# Fitting a minibinder to a charged helix and loop

A surface that mixes charged and nonpolar side chains poses a double problem: a binder must cover the greasy atoms without leaving charges stripped of water and unpaired. This site, on the DNA repair protein methylated-DNA--[protein]-cysteine S-methyltransferase from Pseudomonadota, scattered glutamates and arginines among leucine, alanine and phenylalanine along a helix and nearby loops.

Target sequence: MKVYQARLVTPFAVLGILTDHEQLTGIDFLPVEATALEPQSLFAREVCAQLQAYLADSQFRFELPLLPRGTPYQQKVWQALLKIPAGQSESYGALASQLGSAPRAIGQACGANPIPVIIPCHRVLGKDGLGGFMNHSDGGALKIKRWLLEHEHVQLRPAG

Starting binder: MEEIELAKARIFRRVRLLKRNPGSGKPVIEPAKEFIKTLDEETYEEVMKILEKNGYEEMFRRN

Predicted structure:
């Protein structure tokens, strides 16, 4: 059972914050009806404060120590994601070319991202639309992806 | 020693945060003020040297 250090209410989800000492290890998207939890540490308070600043201004740039656990390949992909600015996007294919990889492998690493929002896997799009989000292609997960991209003023819908 | 170095690292991160986000409001400043209030005198003096050098002494002086 996970022990969240905070549960932060947002317009799209309740964010469950996971930390290991002074490092952020995870953010879970919880149902909107999940009970808020005040930050349980000074570090968790800083994480929530920066998330709130991002919610108020999509151009806010995070400065937090991250510890996303994963394979060396996953780490490589997540580091590349961190370079995509708010308001911009990349395709799975473009990232695959940058990293000497394949689009499906990029998609799998993006889906395994333990710290969404801050590691911006939502900024990676498919050829014909949003693609997946957090290993899902269903409506609930994609609504969160769309919310984040619209908050950042990324143009999402191809002309109809 | 280790405690002082951890506090300094946290303050350097705060300085970087403020420089990256020059329009940032209370939500990112208040947690740093609360942290600084908890420091012993030796650690506080070291932290304030960093803040003074970076132009943030007035913002974070605990008075």
């Amino acid at each position: 059972m996970k022990v969240y250090q905070a549960r932060l209410v947002t317009p799209f989800a309740v964010l469950g914050i996971l930390t290991d000492h002074e490092q952020l290890t995870g953010i879970d998207f919880l149902p909107v009806e999940a009970t808020a939890l005040e930050p349980q540490s000074l570090f968790a308070r800083e994480v929530c404060a920066q998330l709130q600043a991002y919610l108020a201004d999509s151009q806010f740039r995070f400065e937090l120590p991250l510890l996303p656990r994963g394979t060396p390949y996953q780490q490589k992909v997540w580091q590349a994601l961190l370079k995509i600015p708010a308001g911009q996007s990349e395709s799975y294919g473009a990232l695959a070319s940058q990293l000497g990889s394949a689009p499906r492998a990029i998609g799998q690493a993006c889906g395994a991202n333990p710290i969404p929002v801050i590691i911006p896997c939502h900024r990676v799009l498919g050829k014909d639309g949003l693609g997946g989000f957090m290993n899902h292609s269903d409506g609930g997960a994609l609504k969160i992806k769309r919310w984040l991209l619209e908050h950042e003023h990324v143009q999402l819908r191809p002309a109809g | 020693m280790e405690e002082i170095e951890l506090a300094k690292a946290r303050i350097f991160r705060r300085v970087r945060l403020l420089k990256r986000n020059p329009g940032s409001g209370k939500p990112v400043i208040e947690p740093a003020k609360e942290f600084i209030k908890t420091l012993d005198e030796e650690t506080y003096e070291e932290v304030m040297k960093i803040l003074e050098k970076n132009g943030y002494e007035e913002m974070f002086r605990r008075n």

At the start, arginines on the binder's first helix paired with target Glu22, Glu46 and Glu63, while its second helix lay against target Leu42, Arg45, Gln50 and Phe60. All structures, and every verdict on whether binding rose, fell or held steady, came from computation rather than measurement. Each mutant was compared with the parent sequence, meaning the best design at that point.

## p.Phe35Tyr

The replacement p.Phe35Tyr was expected to help, and it was kept. Both rings, on the binder's second helix, rested against target Leu42, while binder Glu34 lost its salt bridge to target Arg45. These contacts did not explain the benefit of the added hydroxyl.

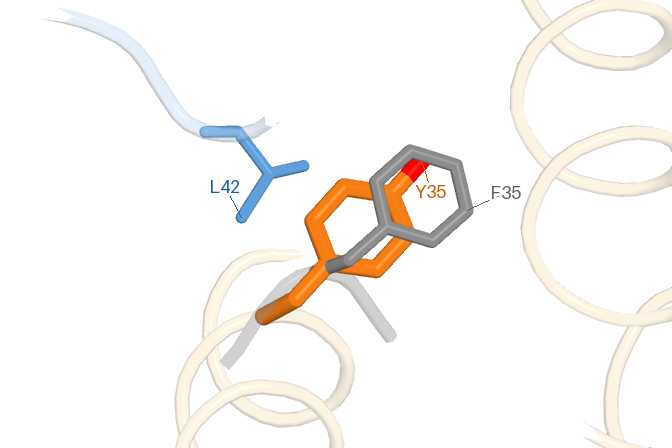
Binder p.Phe35Tyr beside target Leu42, with the old side chain gray, the new one orange and the target's residues blue. Each close-up shows one of several predicted models, with close polar atoms joined by dashes; only those that persist from model to model count as bonds in the text.

## p.Leu17Val

Predicted binding was helped by p.Leu17Val, which joined the parent sequence. On the first helix, valine retained leucine's contacts with target Phe60 and Glu63 but no longer reached Gln50. Binder Arg13 settled against target Glu46 and binder Ser24 against target Asp57, although binder Val28 left target Phe60. The shorter side chain may have let its neighbours seat differently.

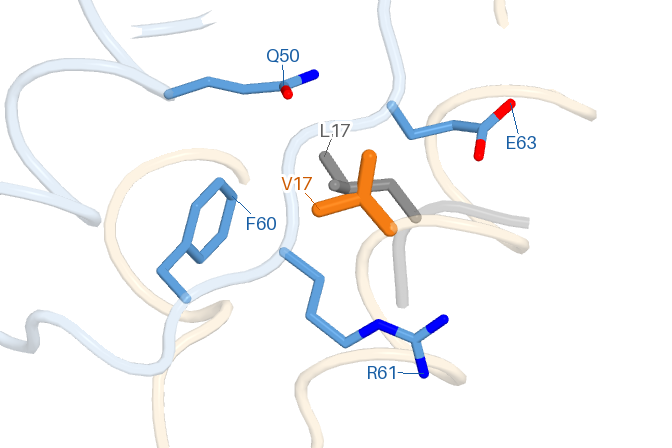
Binder p.Leu17Val with target Gln50, Phe60, Arg61 and Glu63.

## p.Gly25Ala and p.Glu34Asp

Together, p.Gly25Ala and p.Glu34Asp were expected to help, and both were carried forward. Binder position 25 only grazed target Phe60 either way, though alanine generally steadies a helix better than glycine. Binder Glu34 had lacked a stable partner, whereas Asp34 lay against target Arg45 in a salt bridge. Binder Val28 also gained contact with target Gln50. Neither second-helix replacement could be credited alone.

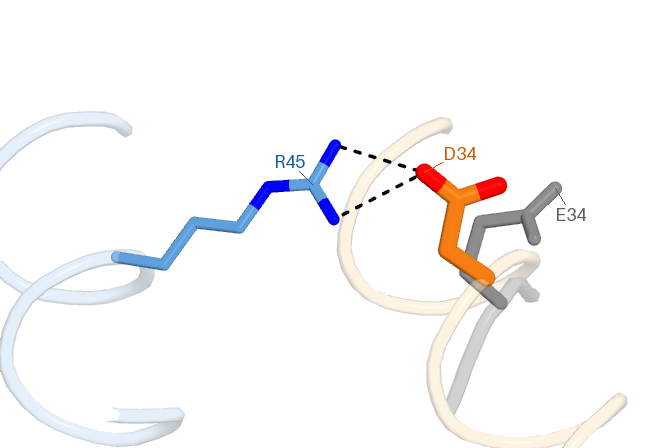
Binder p.Glu34Asp with target Arg45.

## p.Glu2Ser and p.Pro31Glu

The mutant carrying p.Glu2Ser and p.Pro31Glu became the next parent sequence, as the pair was expected to help. Binder position 2, in a loop, stayed clear of the target. On the second helix, Pro31 had touched target Arg45, and Glu31 reached target Ala49 as well. Binder Val28 regained target Phe60, while binder Asp34 lost its salt bridge. Removing a proline may have relaxed the helix, but that effect was not isolated.

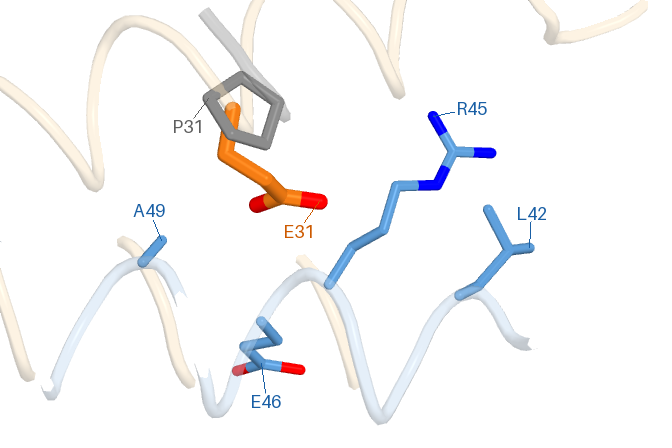
Binder p.Pro31Glu with target Leu42, Arg45, Glu46 and Ala49.

## p.Phe12Arg and p.Glu31Phe

Combining p.Phe12Arg with p.Glu31Phe was expected to hurt badly, and the pair was dropped. Binder position 12, on the first helix, had no lasting target contact in either form. Phe31 added target Leu42 and Glu46 to glutamate's contacts, and binder Asp34 recovered its bridge to target Arg45. The broader interface offered no explanation for the loss.

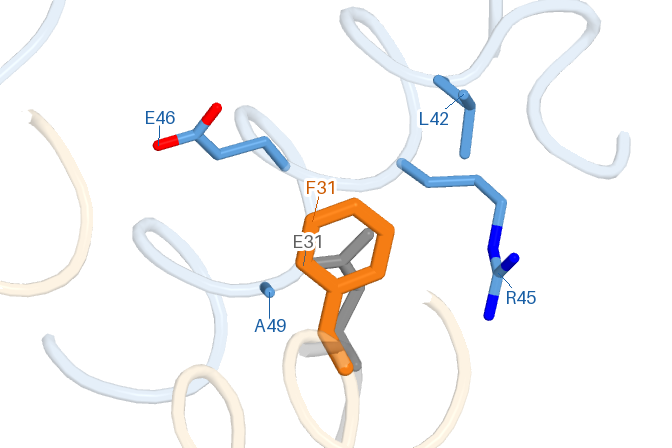
Binder p.Glu31Phe with target Leu42, Arg45, Glu46 and Ala49.

## p.Glu31Asp

Little change was expected from p.Glu31Asp, so the parent sequence stood. Aspartate kept the contacts with target Arg45 and Ala49 and added a salt bridge to Arg45. Exposed ion pairs often barely repay the cost of displacing water, which may have applied here.

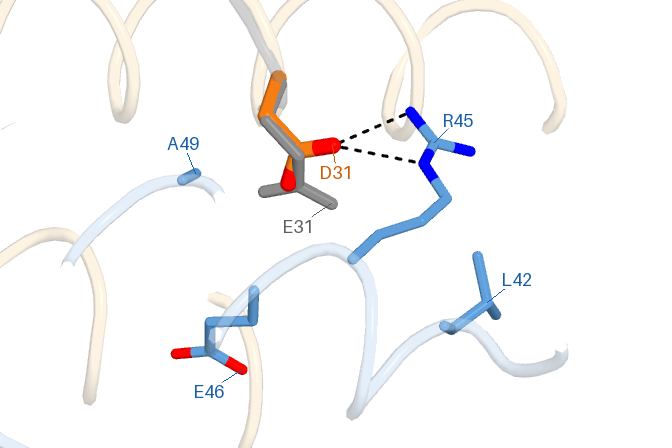
Binder p.Glu31Asp with target Leu42, Arg45, Glu46 and Ala49.

## p.Asn21Ile and p.Glu31Tyr

The replacements p.Asn21Ile and p.Glu31Tyr were expected to hurt severely and were discarded. In the parent sequence, the binder's loop residue Asn21 lay against target Phe60 and Arg61 and hydrogen-bonded to the latter's backbone, which an isoleucine side chain cannot do. Tyrosine added bulk where Glu31 had met target Arg45 and Ala49. The mutant could not be placed reliably, so the cause remained uncertain.

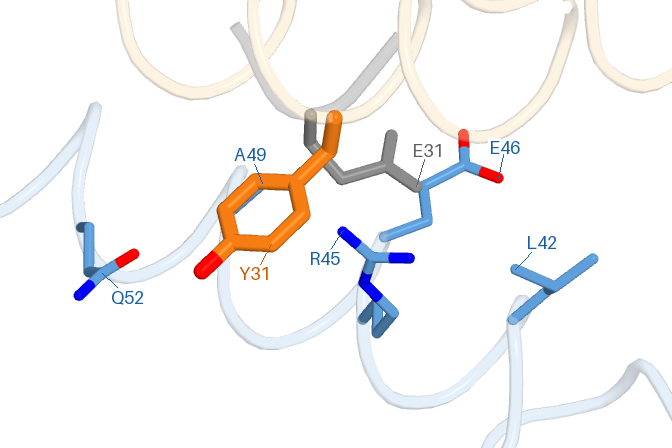
Binder p.Glu31Tyr with target Leu42, Arg45, Glu46, Ala49 and Gln52.

## p.Ala25Trp and p.Val28Tyr

Introducing p.Ala25Trp and p.Val28Tyr hurt predicted binding greatly, and neither was retained. Binder Val28 had nestled among target Ala49, Gln50 and Phe60, but tyrosine only brushed Gln50. Binder Trp25 lost alanine's faint contact with target Phe60. The whole binder shifted, and its Arg13 and Arg14 lost contacts with target Glu46, suggesting too little room for the two rings together.

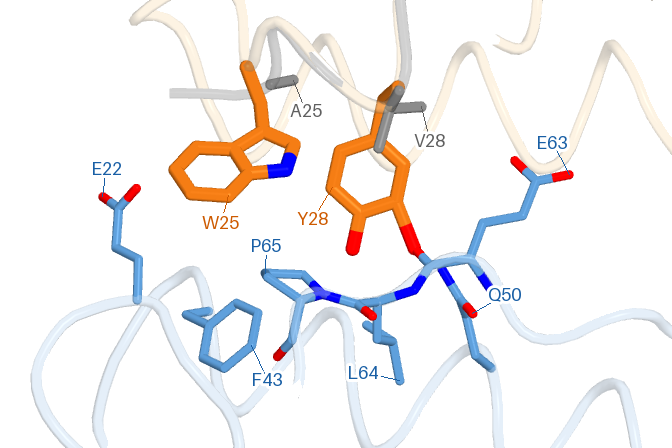
Binder p.Val28Tyr and p.Ala25Trp, with the old binder laid onto the new pose, shown with target Glu22, Phe43, Gln50, Glu63, Leu64 and Pro65.

## p.Arg16Tyr and p.Pro27Met

The pair p.Arg16Tyr and p.Pro27Met was expected to hurt sharply and was set aside. Binder Arg16, on the first helix, had formed a salt bridge with target Glu63, and binder Pro27, on the second, had rested on target Gln52 and Ala53. No dependable arrangement emerged for the mutant, leaving the blame unassigned.

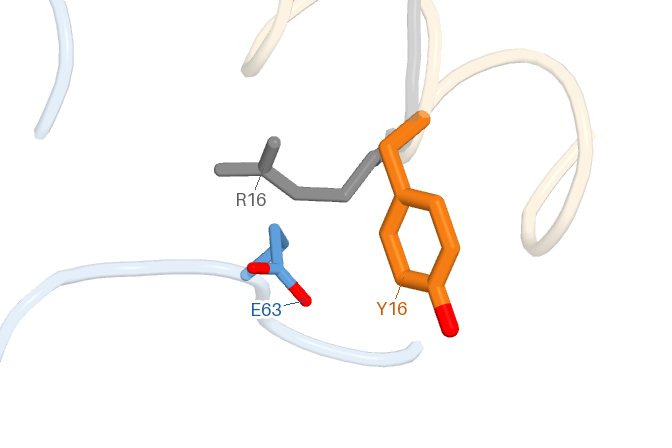
Binder p.Arg16Tyr near target Glu63, with the mutant laid onto the parent's pose.

## p.Glu31Tyr and p.Tyr35Leu

Made together, p.Glu31Tyr and p.Tyr35Leu were expected to hurt a great deal, leaving the parent sequence unchanged. Binder Tyr31 hydrogen-bonded to the backbone of target Leu42 and touched Arg45 and Glu46, but gave up Ala49. Binder Leu35 still met target Leu42, while binder Arg14 stopped packing against target Glu46. Crowding near Arg14, or the missing ring at position 35, may have contributed.

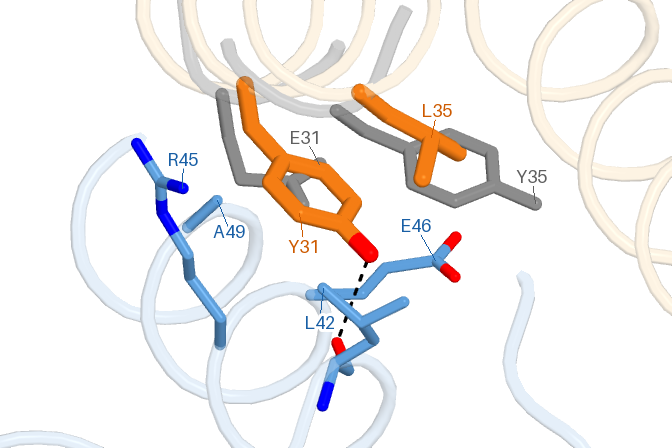
Binder p.Glu31Tyr and p.Tyr35Leu with target Leu42, Arg45, Glu46 and Ala49.

## p.Glu31Phe

On its own, p.Glu31Phe was expected to hurt badly, and the mutant was rejected. The ring kept target Arg45 but exchanged Ala49 for Glu46, the target partner of binder Arg14. In this parent sequence, phenylalanine alone was enough to do the damage, perhaps by crowding that charge pair.

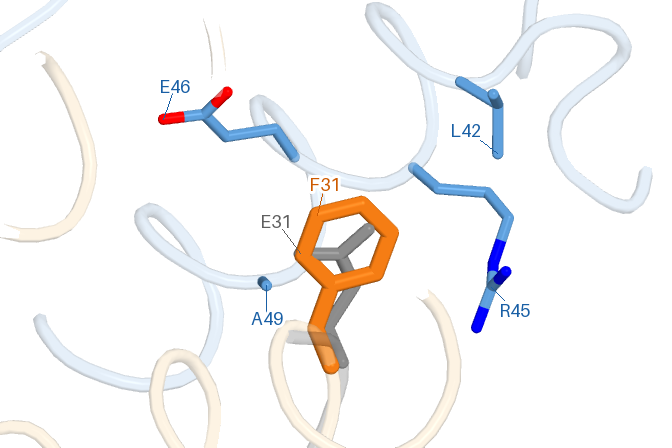
The single binder replacement p.Glu31Phe with target Leu42, Arg45, Glu46 and Ala49.

## p.Arg14Val and p.Glu31Phe

Pairing p.Arg14Val with p.Glu31Phe was expected to help, and both entered the parent sequence. Val14, on the first helix, surrendered arginine's salt bridge to target Glu46 and made no lasting contact, while binder Phe31 spread across target Leu42, Arg45, Glu46 and Ala49. Binder Arg10 now paired with target Glu46, against which binder Arg13 no longer packed, and binder Ser24 hydrogen-bonded to target Asp57.

Only position 14 distinguished this mutant from the previous one, so valine reversed the outcome, plausibly by making room for the ring. Its value without Phe31 was not tested.

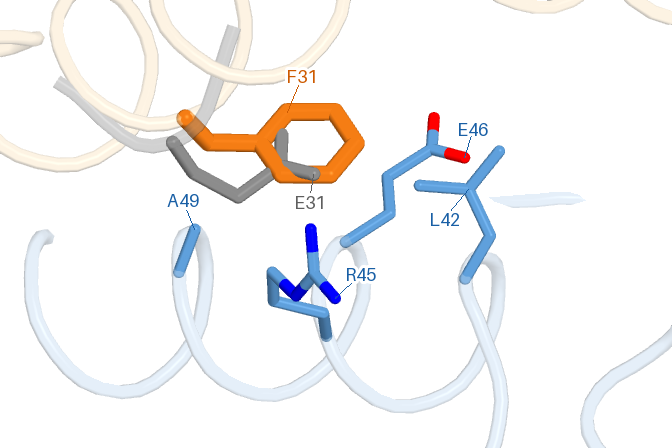
Binder p.Glu31Phe in the double mutant, with target Leu42, Arg45, Glu46 and Ala49.

## p.Ala9Arg and p.Met59Leu

The replacements p.Ala9Arg and p.Met59Leu were expected neither to help nor to hurt and were not adopted. These positions, on the binder's first and fourth helices, had no stable target contact before or after. Binder Ser24 lost its hydrogen bond to target Asp57 at no evident cost.

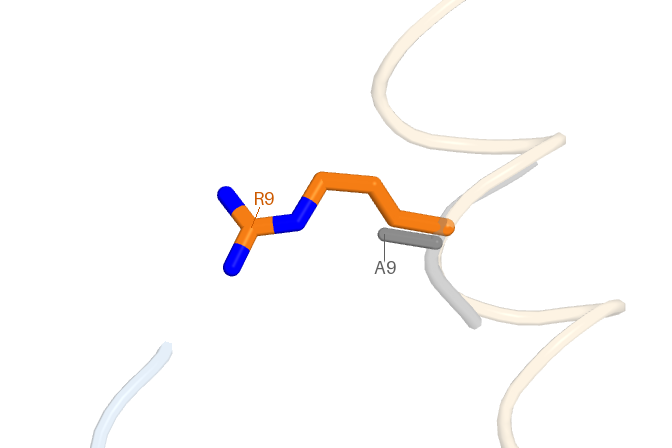
Binder p.Ala9Arg, with no target residue close enough to be drawn.

## p.Pro27Ala and p.Asn63Gln

Predicted binding held about level with p.Pro27Ala and p.Asn63Gln, so the parent sequence remained. Binder Ala27 kept target Ala49 but lost Gln52 and Ala53, suggesting that those contacts mattered little. The binder's terminal residue 63 engaged nothing on the target in either form.

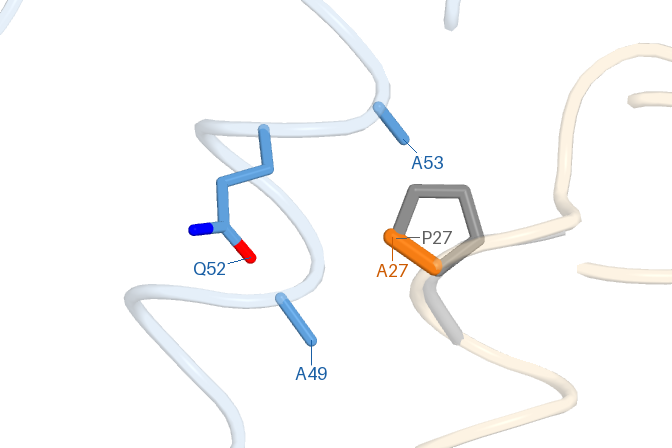
Binder p.Pro27Ala with target Ala49, Gln52 and Ala53.

## p.Arg13Lys and p.Asn21Phe

The combination of p.Arg13Lys and p.Asn21Phe was expected to hurt severely and was abandoned. Binder Arg13 had bridged target Glu22 and Glu46 while resting on Pro65. Lysine kept the charge but lacked arginine's broad hydrogen-bonding group, and phenylalanine could not reproduce the bond from binder Asn21 to the backbone of target Arg61. Without a trustworthy model of the complex, both explanations stayed tentative.

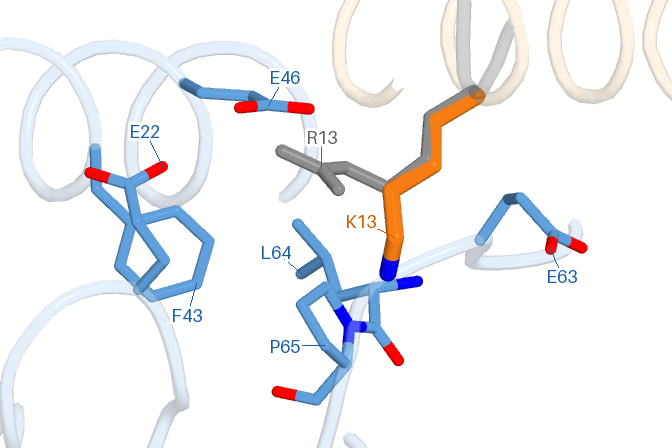
Binder p.Arg13Lys laid onto the parent's pose, with target Glu22, Phe43, Glu46, Glu63, Leu64 and Pro65.

## p.Arg16Ile

The replacement p.Arg16Ile was expected to be roughly neutral and was not kept. In this parent sequence, binder Arg16 touched target Glu63 without a salt bridge, and isoleucine did likewise, although binder Val17 lost contact with that glutamate. The charge at position 16 therefore seemed dispensable.

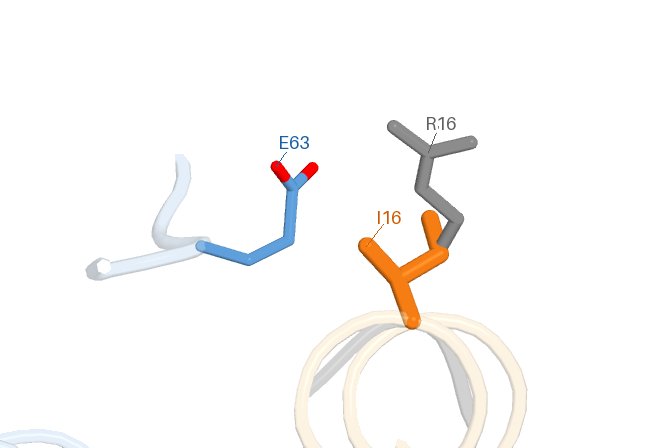
Binder p.Arg16Ile with target Glu63.

## The best design and what the predictions favored

The best design was the mutant that introduced p.Arg14Val with p.Glu31Phe, and its predicted binding was far better than that of the start. Overall it carried p.Glu2Ser, p.Arg14Val, p.Leu17Val, p.Gly25Ala, p.Pro31Phe, p.Glu34Asp and p.Phe35Tyr.

Final binder: MSEIELAKARIFRVVRVLKRNPGSAKPVIEFAKDYIKTLDEETYEEVMKILEKNGYEEMFRRN

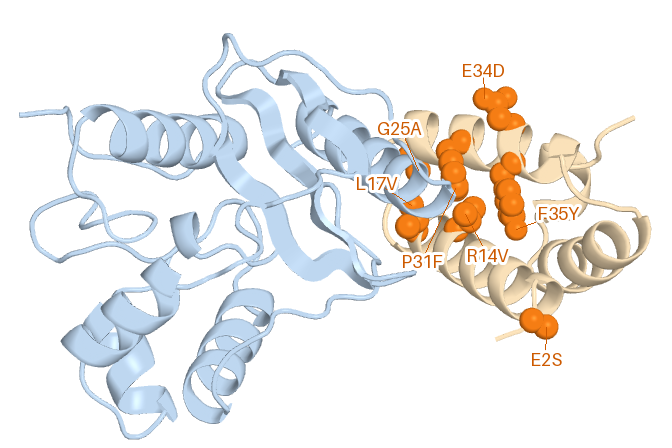
The whole final complex, with the target pale blue, the binder pale orange and side chains that differ from the start as orange spheres.

The predictions favored arginines at binder positions 10 and 13, facing target Glu22 and Glu46, and at 20, facing target Glu63. They favored compact valines at binder positions 17 and 28 around target Phe60, with binder Asn21 hydrogen-bonding to the target loop's backbone. Aromatic rings at binder positions 31 and 35 covered the region around target Leu42, provided that Phe31 came with the small Val14. Binder Arg10 and Arg20 were never varied, so their roles rested on contacts alone.

The predictions disfavored a ring at binder position 31 while Arg14 remained, and large aromatics at 25 and 28 together. They also disfavored mutants that replaced binder Asn21 with a hydrophobic residue or combined Tyr16 with Met27, although those warnings came only from paired replacements.